Designing a helical minibinder for a Hymenobacter cupin

How does a small helical protein grip a surface made mostly of loops, where nonpolar patches lie among charged groups? The target, a cupin domain-containing protein from Hymenobacter, poses this problem. Its site offers proline rings and leucines to cover, along with histidines, aspartates and exposed backbone, whose polar groups are costly to take out of water unless they find a new partner.

The target sequence is: MNSDSSSEPGQPSFVPDAQAAWETTGPGVRRKVLAHGPDLMLTRVAFETGGVGARHNHPHAQLSYVESGVFAYTIADETQTLHAGDSCYVPPLAWHGVECLEAGVLVDAFTPRRDDFL

The starting binder, 64 residues forming two helices, is: MSEKEKKKQKEIARLKRNIKRVEEFIEELKEEVKKTGDPKDIRKYLKASKEALDFYKELLEVLQ

Backbone model:
């Protein structure tokens, strides 16, 4: 059961932030899975200054919203500096990566759900 | 053909192209599993990618 993260019925609709656990995903980078269902997932990704979300792609469409901090965000061949309140859209399979310029948090949403995070 | 129908057909075409790209991505992941001896993390990523493909195929059925 626990190793079979799933889209099973009964996923909690309400996920208090304090009850969700941080998981280290790389040097200076931690992720916390918040609310999700089979079609949508919300996460917070906390970065120390200099932390890097390595360039990669995945079939899931993604939104990133800057909760705090400053990020150099690259999608395909375009890099933009994003500040708190800014956002971007990553289409399915688009290559993307991020470098944290000032420590902060990205709020990432995926559709469908990133079952590989569960 | 109406503007609404033209927009719908463009979205269907985009979705079909994306489905094909995701299928190719999944085949690349299967080859990576063979090369690296089937690591657990890649298997989870492969499974999640197949689920995303199923989601896009179901969306296509709704639109057609």
């Amino acid at each position: 059961m626990n190793s079979d993260s799933s889209s099973e019925p009964g996923q909690p609709s309400f996920v208090p932030d304090a009850q969700a656990a941080w998981e280290t995903t790389g040097p200076g980078v931690r992720r916390k899975v918040l609310a999700h269902g089979p079609d949508l997932m919300l996460t917070r990704v906390a970065f120390e200054t200099g932390g890097v979300g390595a360039r990669h792609n995945h079939p899931h469409a993604q939104l990133s919203y800057v909760e705090s901090g400053v990020f150099a965000y690259t999608i395909a061949d375009e890099t933009q500096t994003l500040h708190a309140g800014d956002s971007c859209y990553v289409p399915p399979l688009a290559w993307h990566g991020v470098e944290c310029l000032e420590a902060g948090v990205l709020v990432d949403a995926f559709t469908p759900r990133r079952d590989d995070f569960l | 053909m109406s503007e609404k129908e033209k927009k719908k057909q463009k979205e269907i075409a985009r979705l079909k192209r994306n489905i094909k790209r995701v299928e190719e991505f999944i085949e690349e992941l299967k080859e990576e599993v063979k090369k690296t001896g089937d690591p657990k993390d890649i298997r989870k990523y492969l499974k999640a990618s197949k689920e995303a493909l199923d989601f896009y195929k179901e969306l296509l059925e709704v639109l057609q």

All structures here are computer models, and every effect on binding is predicted from those models rather than measured.

At the start, the binder's first helix lays Arg21, Val22 and Phe25 over a patch formed by target Pro59 and Leu93. On the second helix, Ala48 and Glu51 face the acidic stretch around target Asp115, while Ser49, Ala52 and Phe55 between them meet target Pro59, His60, Pro112 and Asp39. Binder Tyr45 and Tyr56 form hydrogen bonds to the target's backbone. Each round mutates the parent sequence, meaning the best design so far, and is compared with it.

1. What happens when the second helix takes the mutation Ala52His? The variant underperforms in silico by a wide margin. In the parent sequence, the methyl group of Ala52 rests against target His60 and Pro112, whereas the histidine variant has no reliably modelled position on the target. A likely reason is that the helix lies too close to the target here to admit a ring. Ala52 stays.

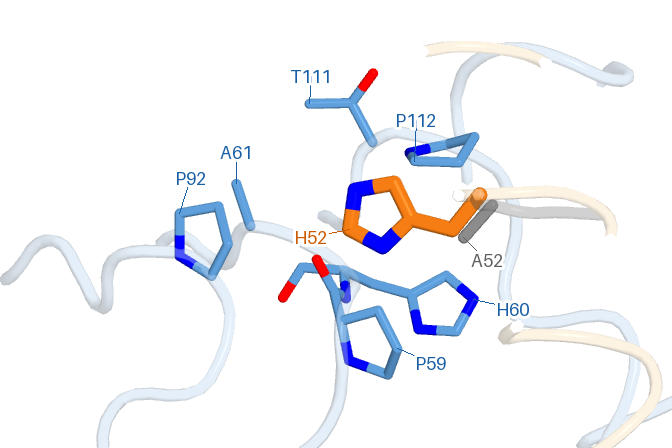
Ala52His is laid onto the parent's pose near target His60, Thr111 and Pro112, with the old side chain in gray, the new one in orange and target residues in blue. These views use one predicted model apiece and draw its polar contacts as dashes; a bond that most other predictions lack is treated as absent in the text.

2. How does Glu28Ala/Leu29Met/Lys47Asn/Asp54Tyr fare? It comes out behind in the prediction and is dropped. None of the four original residues, two on each helix, keeps a steady contact with the target, yet the variant's placement becomes uncertain. The contacts do not explain this. Removing three charges and altering a leucine might disturb the helices themselves, but no single mutation can be blamed.

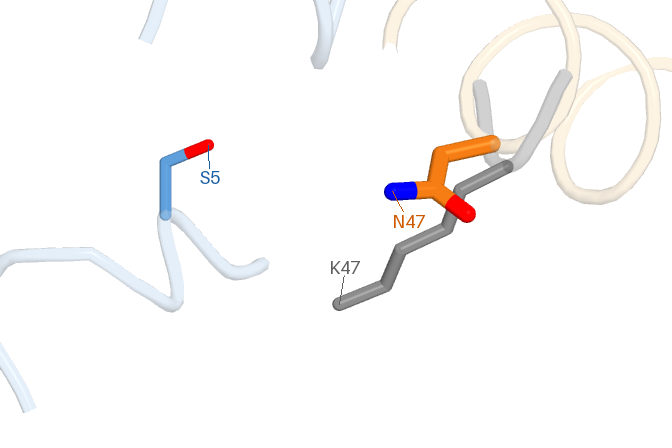
The binder mutation Lys47Asn is shown with target Ser5.

3. What is the effect of Lys4Glu/Asn18Arg/Val33Ile/Ala48Phe? This set is predicted to impair binding severely. On the parent's first helix, Lys4 and Val33 have no lasting target contact and Asn18 only grazes target Pro92. Ala48, on the second, sits directly against target Asp115 and Asp116. The variant finds no convincing fit, and a bulky nonpolar ring beside two carboxylates is a reasonable suspect, although this round does not isolate it. The parent sequence is kept.

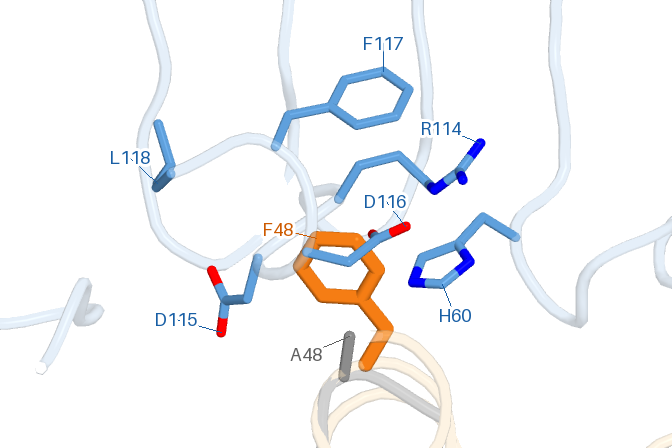
Ala48Phe is overlaid on the parent's pose beside target His60 and the stretch from Arg114 to Leu118.

4. Where does Glu23Leu/Ala48Phe/Lys50Glu/Glu51Gln land? It underperforms the parent sequence in silico and is set aside. Binder Glu23 and Lys50 have no regular partner on the target. Glu51 lies against target Asp115, one negative charge near another, so a neutral glutamine could in principle ease repulsion. Any such benefit is impossible to read here, because the bound arrangement is unresolved and the set also puts a ring in place of Ala48.

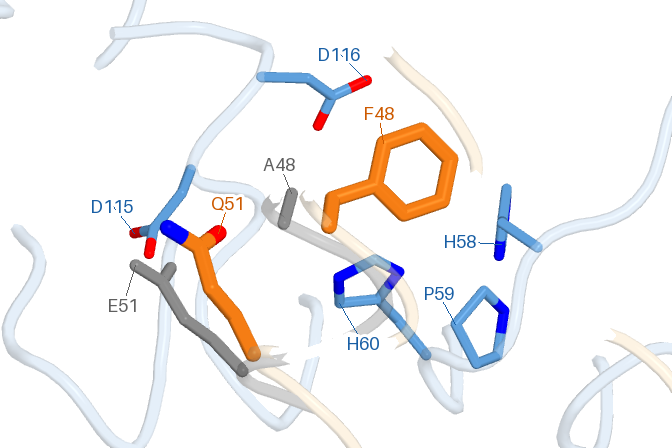
Ala48Phe and Glu51Gln are shown with target His58, Pro59, His60, Asp115 and Asp116.

5. What does Ala48His do on its own? It comes out far behind in the prediction. The alanine's close fit against target Asp115 and Asp116 gives way to a complex that cannot be modelled with confidence. This time position 48 alone is responsible. Histidine can donate a hydrogen bond to a carboxylate, so the result suggests that lack of room matters more here than polarity. Ala48 remains.

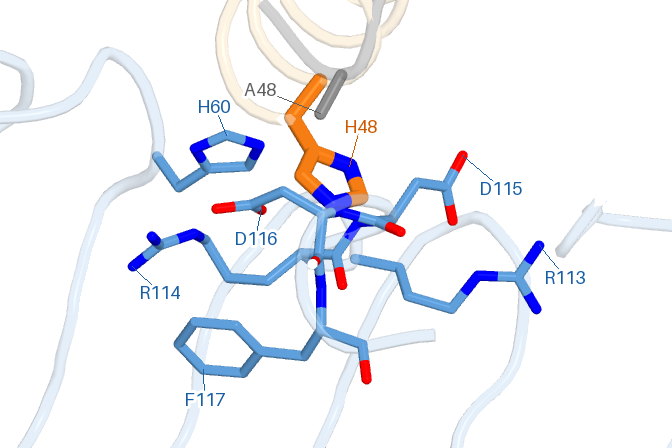
Ala48His is placed on the parent's pose among target His60, Arg114, Asp115 and Asp116.

6. How does the design respond to Arg21Pro? The mutation is predicted to impair binding and is not kept. Arg21 leans on target Leu93 from the first helix, and with proline there the binder has no clear docking position. Proline lacks the backbone amide hydrogen that a helix needs, so it probably distorts the segment carrying binder Val22 and Phe25, besides removing the arginine's reach.

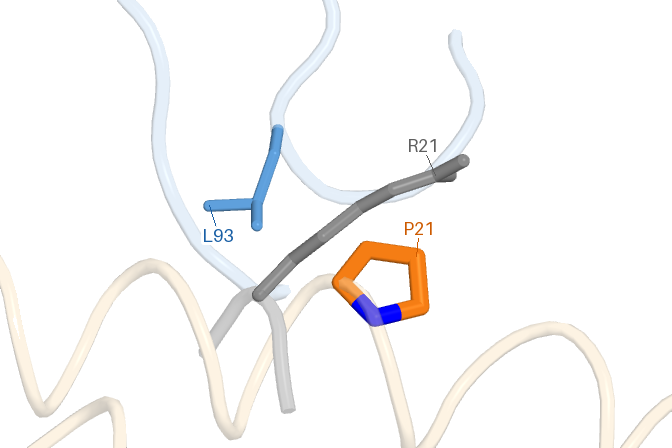
Arg21Pro is shown next to target Leu93.

7. What comes of Asn18Asp/Lys47Val/Ala48Arg/Phe55Leu? The variant underperforms heavily in silico, leaving the parent sequence in place. Asn18 has only a glancing contact with target Pro92 and Lys47 has no steady one, but Ala48 meets target Asp115 and Asp116, and Phe55 covers target Asp39 and Pro112. Arginine looks like a natural partner for two aspartates, yet no dependable complex emerges. Crowding at position 48 would agree with round 5, though the other mutations may contribute.

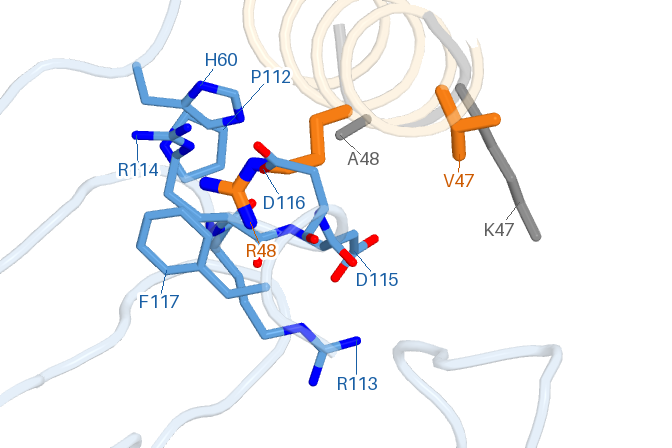
Ala48Arg and Lys47Val are laid onto the parent's pose near target His60 and the stretch from Pro112 to Phe117.

8. Does Phe55Tyr change the outcome? It does: the variant outperforms the parent sequence in silico and replaces it. Tyrosine lies against target Asp39 and Pro112 just as phenylalanine does, preserving the often favorable pairing of an aromatic ring with proline. Its hydroxyl may suit the polar surroundings of the aspartate, but the model shows no new hydrogen bond from it, so the contacts leave the gain unexplained.

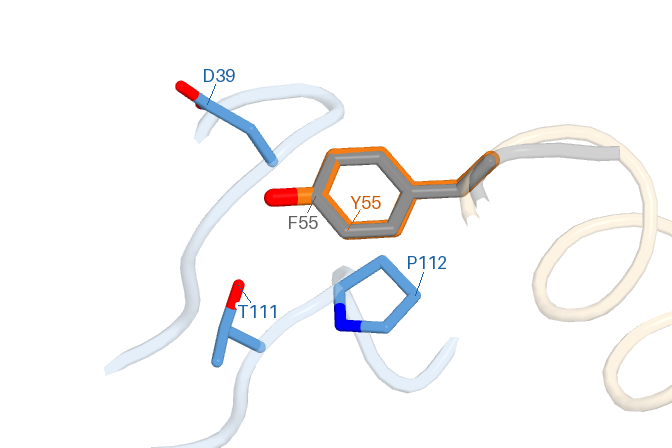
Phe55Tyr is shown with target Asp39, Thr111 and Pro112.

9. How does Asn18Ile/Arg21Met/Tyr45Ser/Tyr55Phe compare? It comes out ahead in the prediction, and all four mutations are carried forward. Ile18 takes over the asparagine's contact with target Pro92, and Phe55 keeps the tyrosine's partners. Met21 only brushes target Pro92 and Leu93, giving up the arginine's hydrogen bond to the Pro92 backbone. Ser45 loses the hydrogen bond to the backbone of target Asn57 and the contact with His58, and scarcely reaches Asp116. Binder Ser49 also eases away from target Pro59. With so much lost, the contacts do not readily account for the result. A better nonpolar match between isoleucine and proline is one possibility, but the credit belongs to the whole set.

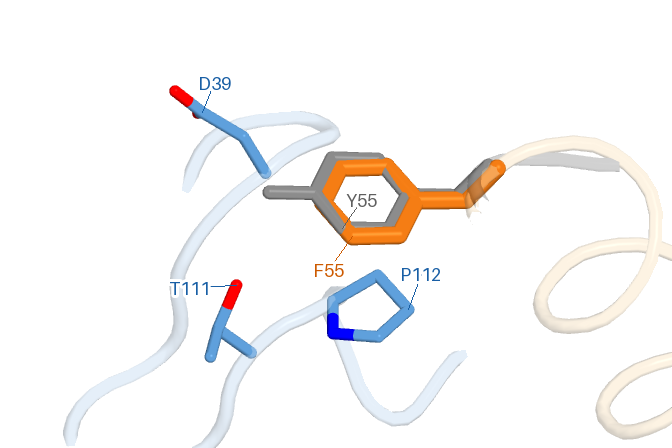
Tyr55Phe appears beside target Asp39, Thr111 and Pro112.

10. What follows from Phe55Ala? It is predicted to impair binding greatly, so Phe55 stays. Alanine still touches target Pro112 but no longer reaches Asp39. Elsewhere, binder Ala52 gains a contact with target Pro59 while Ala48 loses its contact with target Asp115. The ring seems to supply surface that a methyl group cannot, and it may also help seat the second helix.

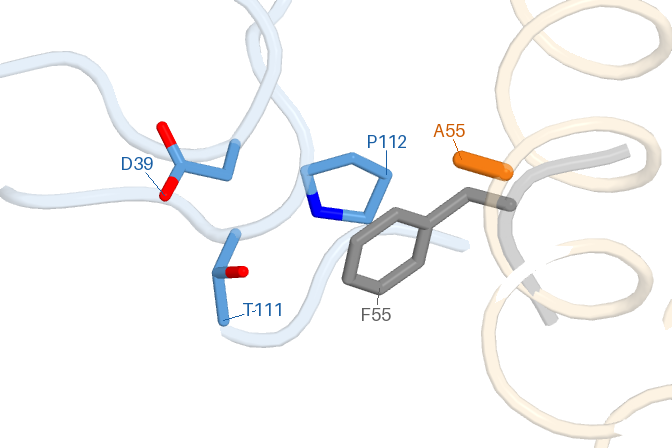
Phe55Ala is drawn with target Asp39, Thr111 and Pro112.

11. What difference does Ser49Asn make? The variant falls far behind in the prediction and is discarded. Ser49, on the second helix, makes only faint contact with target Pro59, yet with asparagine the binder no longer settles into a well-defined position. A faint contact need not mean spare room: the larger amide may be hard to fit beside a proline ring that offers it no hydrogen bond.

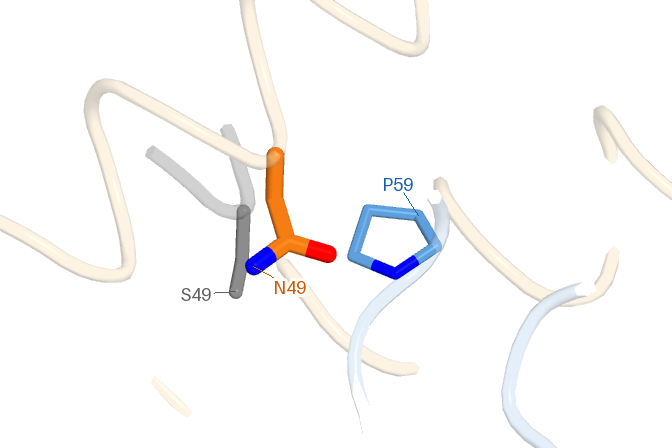
Ser49Asn is shown next to target Pro59.

12. How does Val62Ala, near the end of the second helix, perform? It is predicted to improve binding and joins the parent sequence. Neither valine nor alanine has a steady target contact here, so the interface offers no explanation. Alanine favors a helix more than the branched valine does, which makes an effect on the binder's own fold plausible.

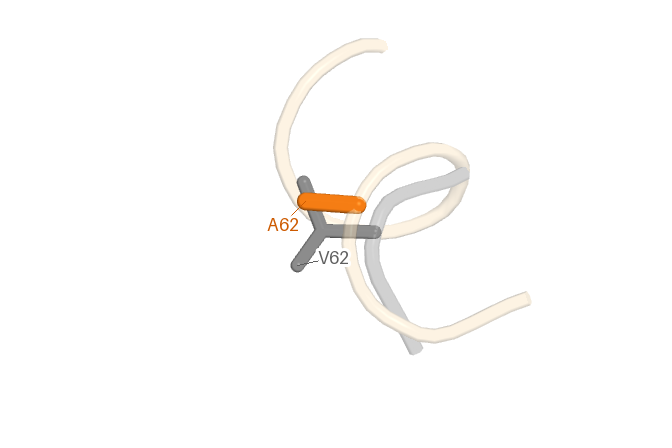
Val62Ala is shown with no target residue close enough to draw.

13. What is the result of Phe55Thr? The variant underperforms by a large margin in silico, and phenylalanine is retained. Like alanine in round 10, threonine keeps the contact with target Pro112 and loses the one with Asp39. Threonine and tyrosine both carry a hydroxyl but fare very differently, which suggests that this position depends on the reach and flat face of an aromatic ring.

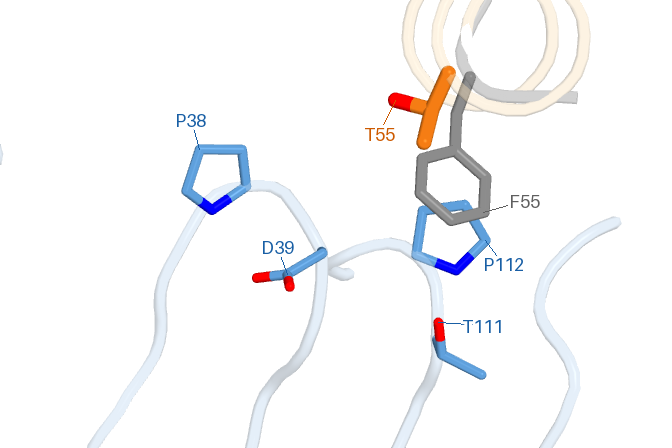
Phe55Thr is shown with target Pro38, Asp39, Thr111 and Pro112.

14. Where does Met21Arg/Val22Trp/Ala48Phe/Ala52Leu stand? It comes out far behind in the prediction, and the parent sequence is unchanged. Met21 only skims the target, but Val22 fits against target Pro59, Ala48 against Asp115 and Asp116, and Ala52 against His60. With all three enlarged, no trustworthy bound arrangement appears. Crowding would be consistent with rounds 1 and 5, although the share of each mutation is unknown.

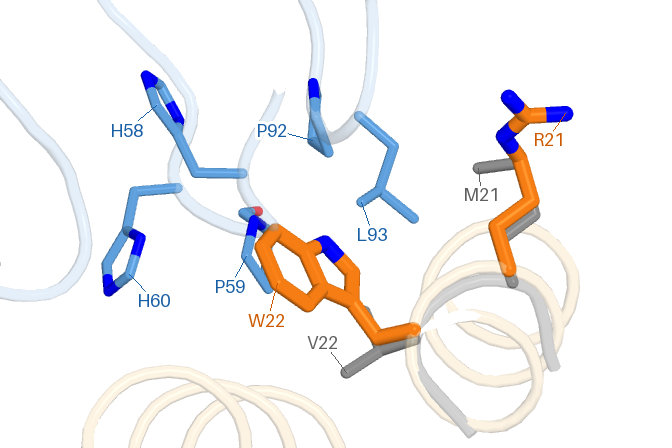
Val22Trp and Met21Arg are overlaid on the parent's pose near target His58, Pro59, His60, Pro92 and Leu93.

15. What happens with Ser49Thr? It is predicted to impair binding, so serine stays. Threonine makes fuller contact with target Pro59, but binder Ala52, one helical turn away, loses its contact with target His60. The added methyl group may prop the helix away from the surface. Together with round 11, this points to a tight space at position 49.

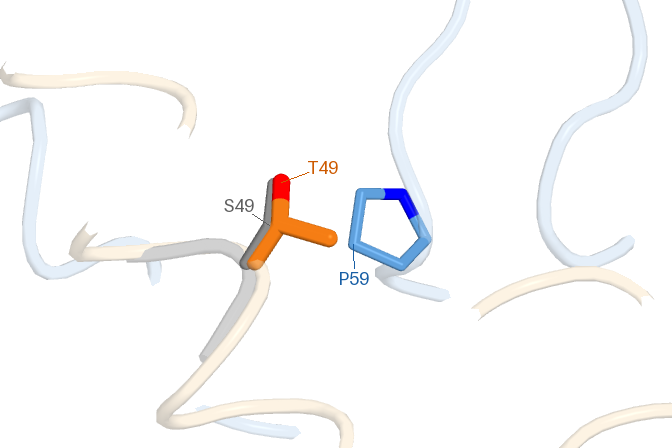
Ser49Thr is drawn beside target Pro59.

16. How does Met21Tyr/Phe25Tyr/Glu51Arg/Tyr56Arg turn out? It underperforms badly in silico and is not adopted. Tyr21 just grazes target Leu93. Tyr25 keeps the phenylalanine's contacts with target Asn57, Pro59 and Leu93 and adds a hydrogen bond to the Asn57 backbone. Arg51 turns the like-charge pairing with target Asp115 into a salt bridge, but comes near the positive target Arg113. Arg56 keeps the hydrogen bond to the backbone of target Pro59 and adds one to that of Thr111, while giving up the tyrosine's contact with Pro112, which binder Ala52 now touches. The new polar bonds may fail to repay the lost ring, the new repulsion and the cost of taking arginines out of water, but these effects cannot be separated.

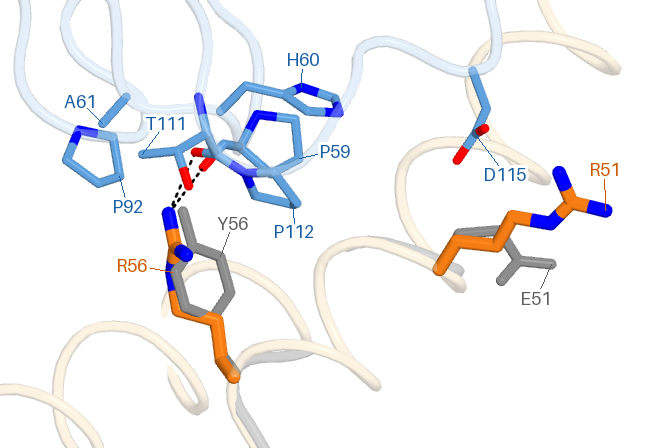
Tyr56Arg and Glu51Arg are shown with target Pro59, His60, Thr111, Pro112 and Asp115.

The best design overall is the one from round 12, which comes out far ahead of the start in the prediction and has a confidently modelled interface. It differs from the start by Asn18Ile/Arg21Met/Tyr45Ser/Val62Ala.

Its sequence is: MSEKEKKKQKEIARLKRIIKMVEEFIEELKEEVKKTGDPKDIRKSLKASKEALDFYKELLEALQ

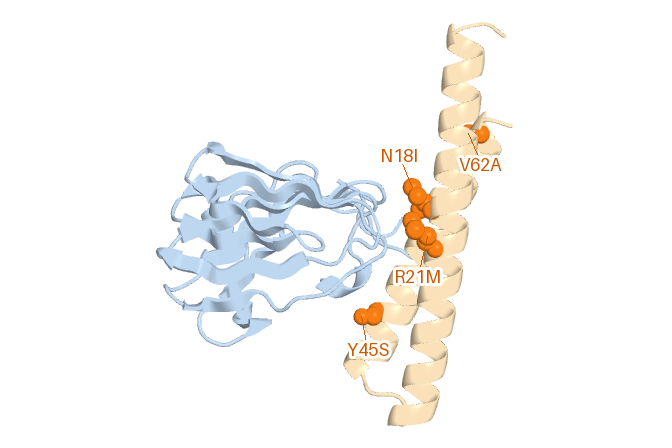
The whole final complex is shown with the target in pale blue, the binder in pale orange and the side chains that differ from the start as orange spheres.

What, then, does this target want from a binder? The predictions favor nonpolar cover for its loops. From the first helix, Ile18 meets target Pro92, Val22 meets Pro59, and Phe25 spans Asn57, Pro59 and Leu93. On the second helix, they favor an aromatic ring at position 55 that reaches both target Asp39 and Pro112. The best design has phenylalanine there, although tyrosine comes out ahead in the only direct comparison. Binder Tyr56 adds a ring against target Pro112 and a hydrogen bond to the Pro59 backbone, and binder Lys44 bonds to the backbone of target Asp116, though neither is tested alone.

Between those two residues, the predictions favor small side chains: alanine at 48, serine at 49 and alanine at 52. Binder Glu51 remains near the like charge of target Asp115, and since it is replaced only alongside other mutations, its best identity is open. Away from the interface, alanine is preferred to valine at 62. The predictions argue against added bulk at 48, 49 or 52, a small residue at 55 and proline at 21, and against assuming that extra hydrogen bonds or a salt bridge are enough to make a better design.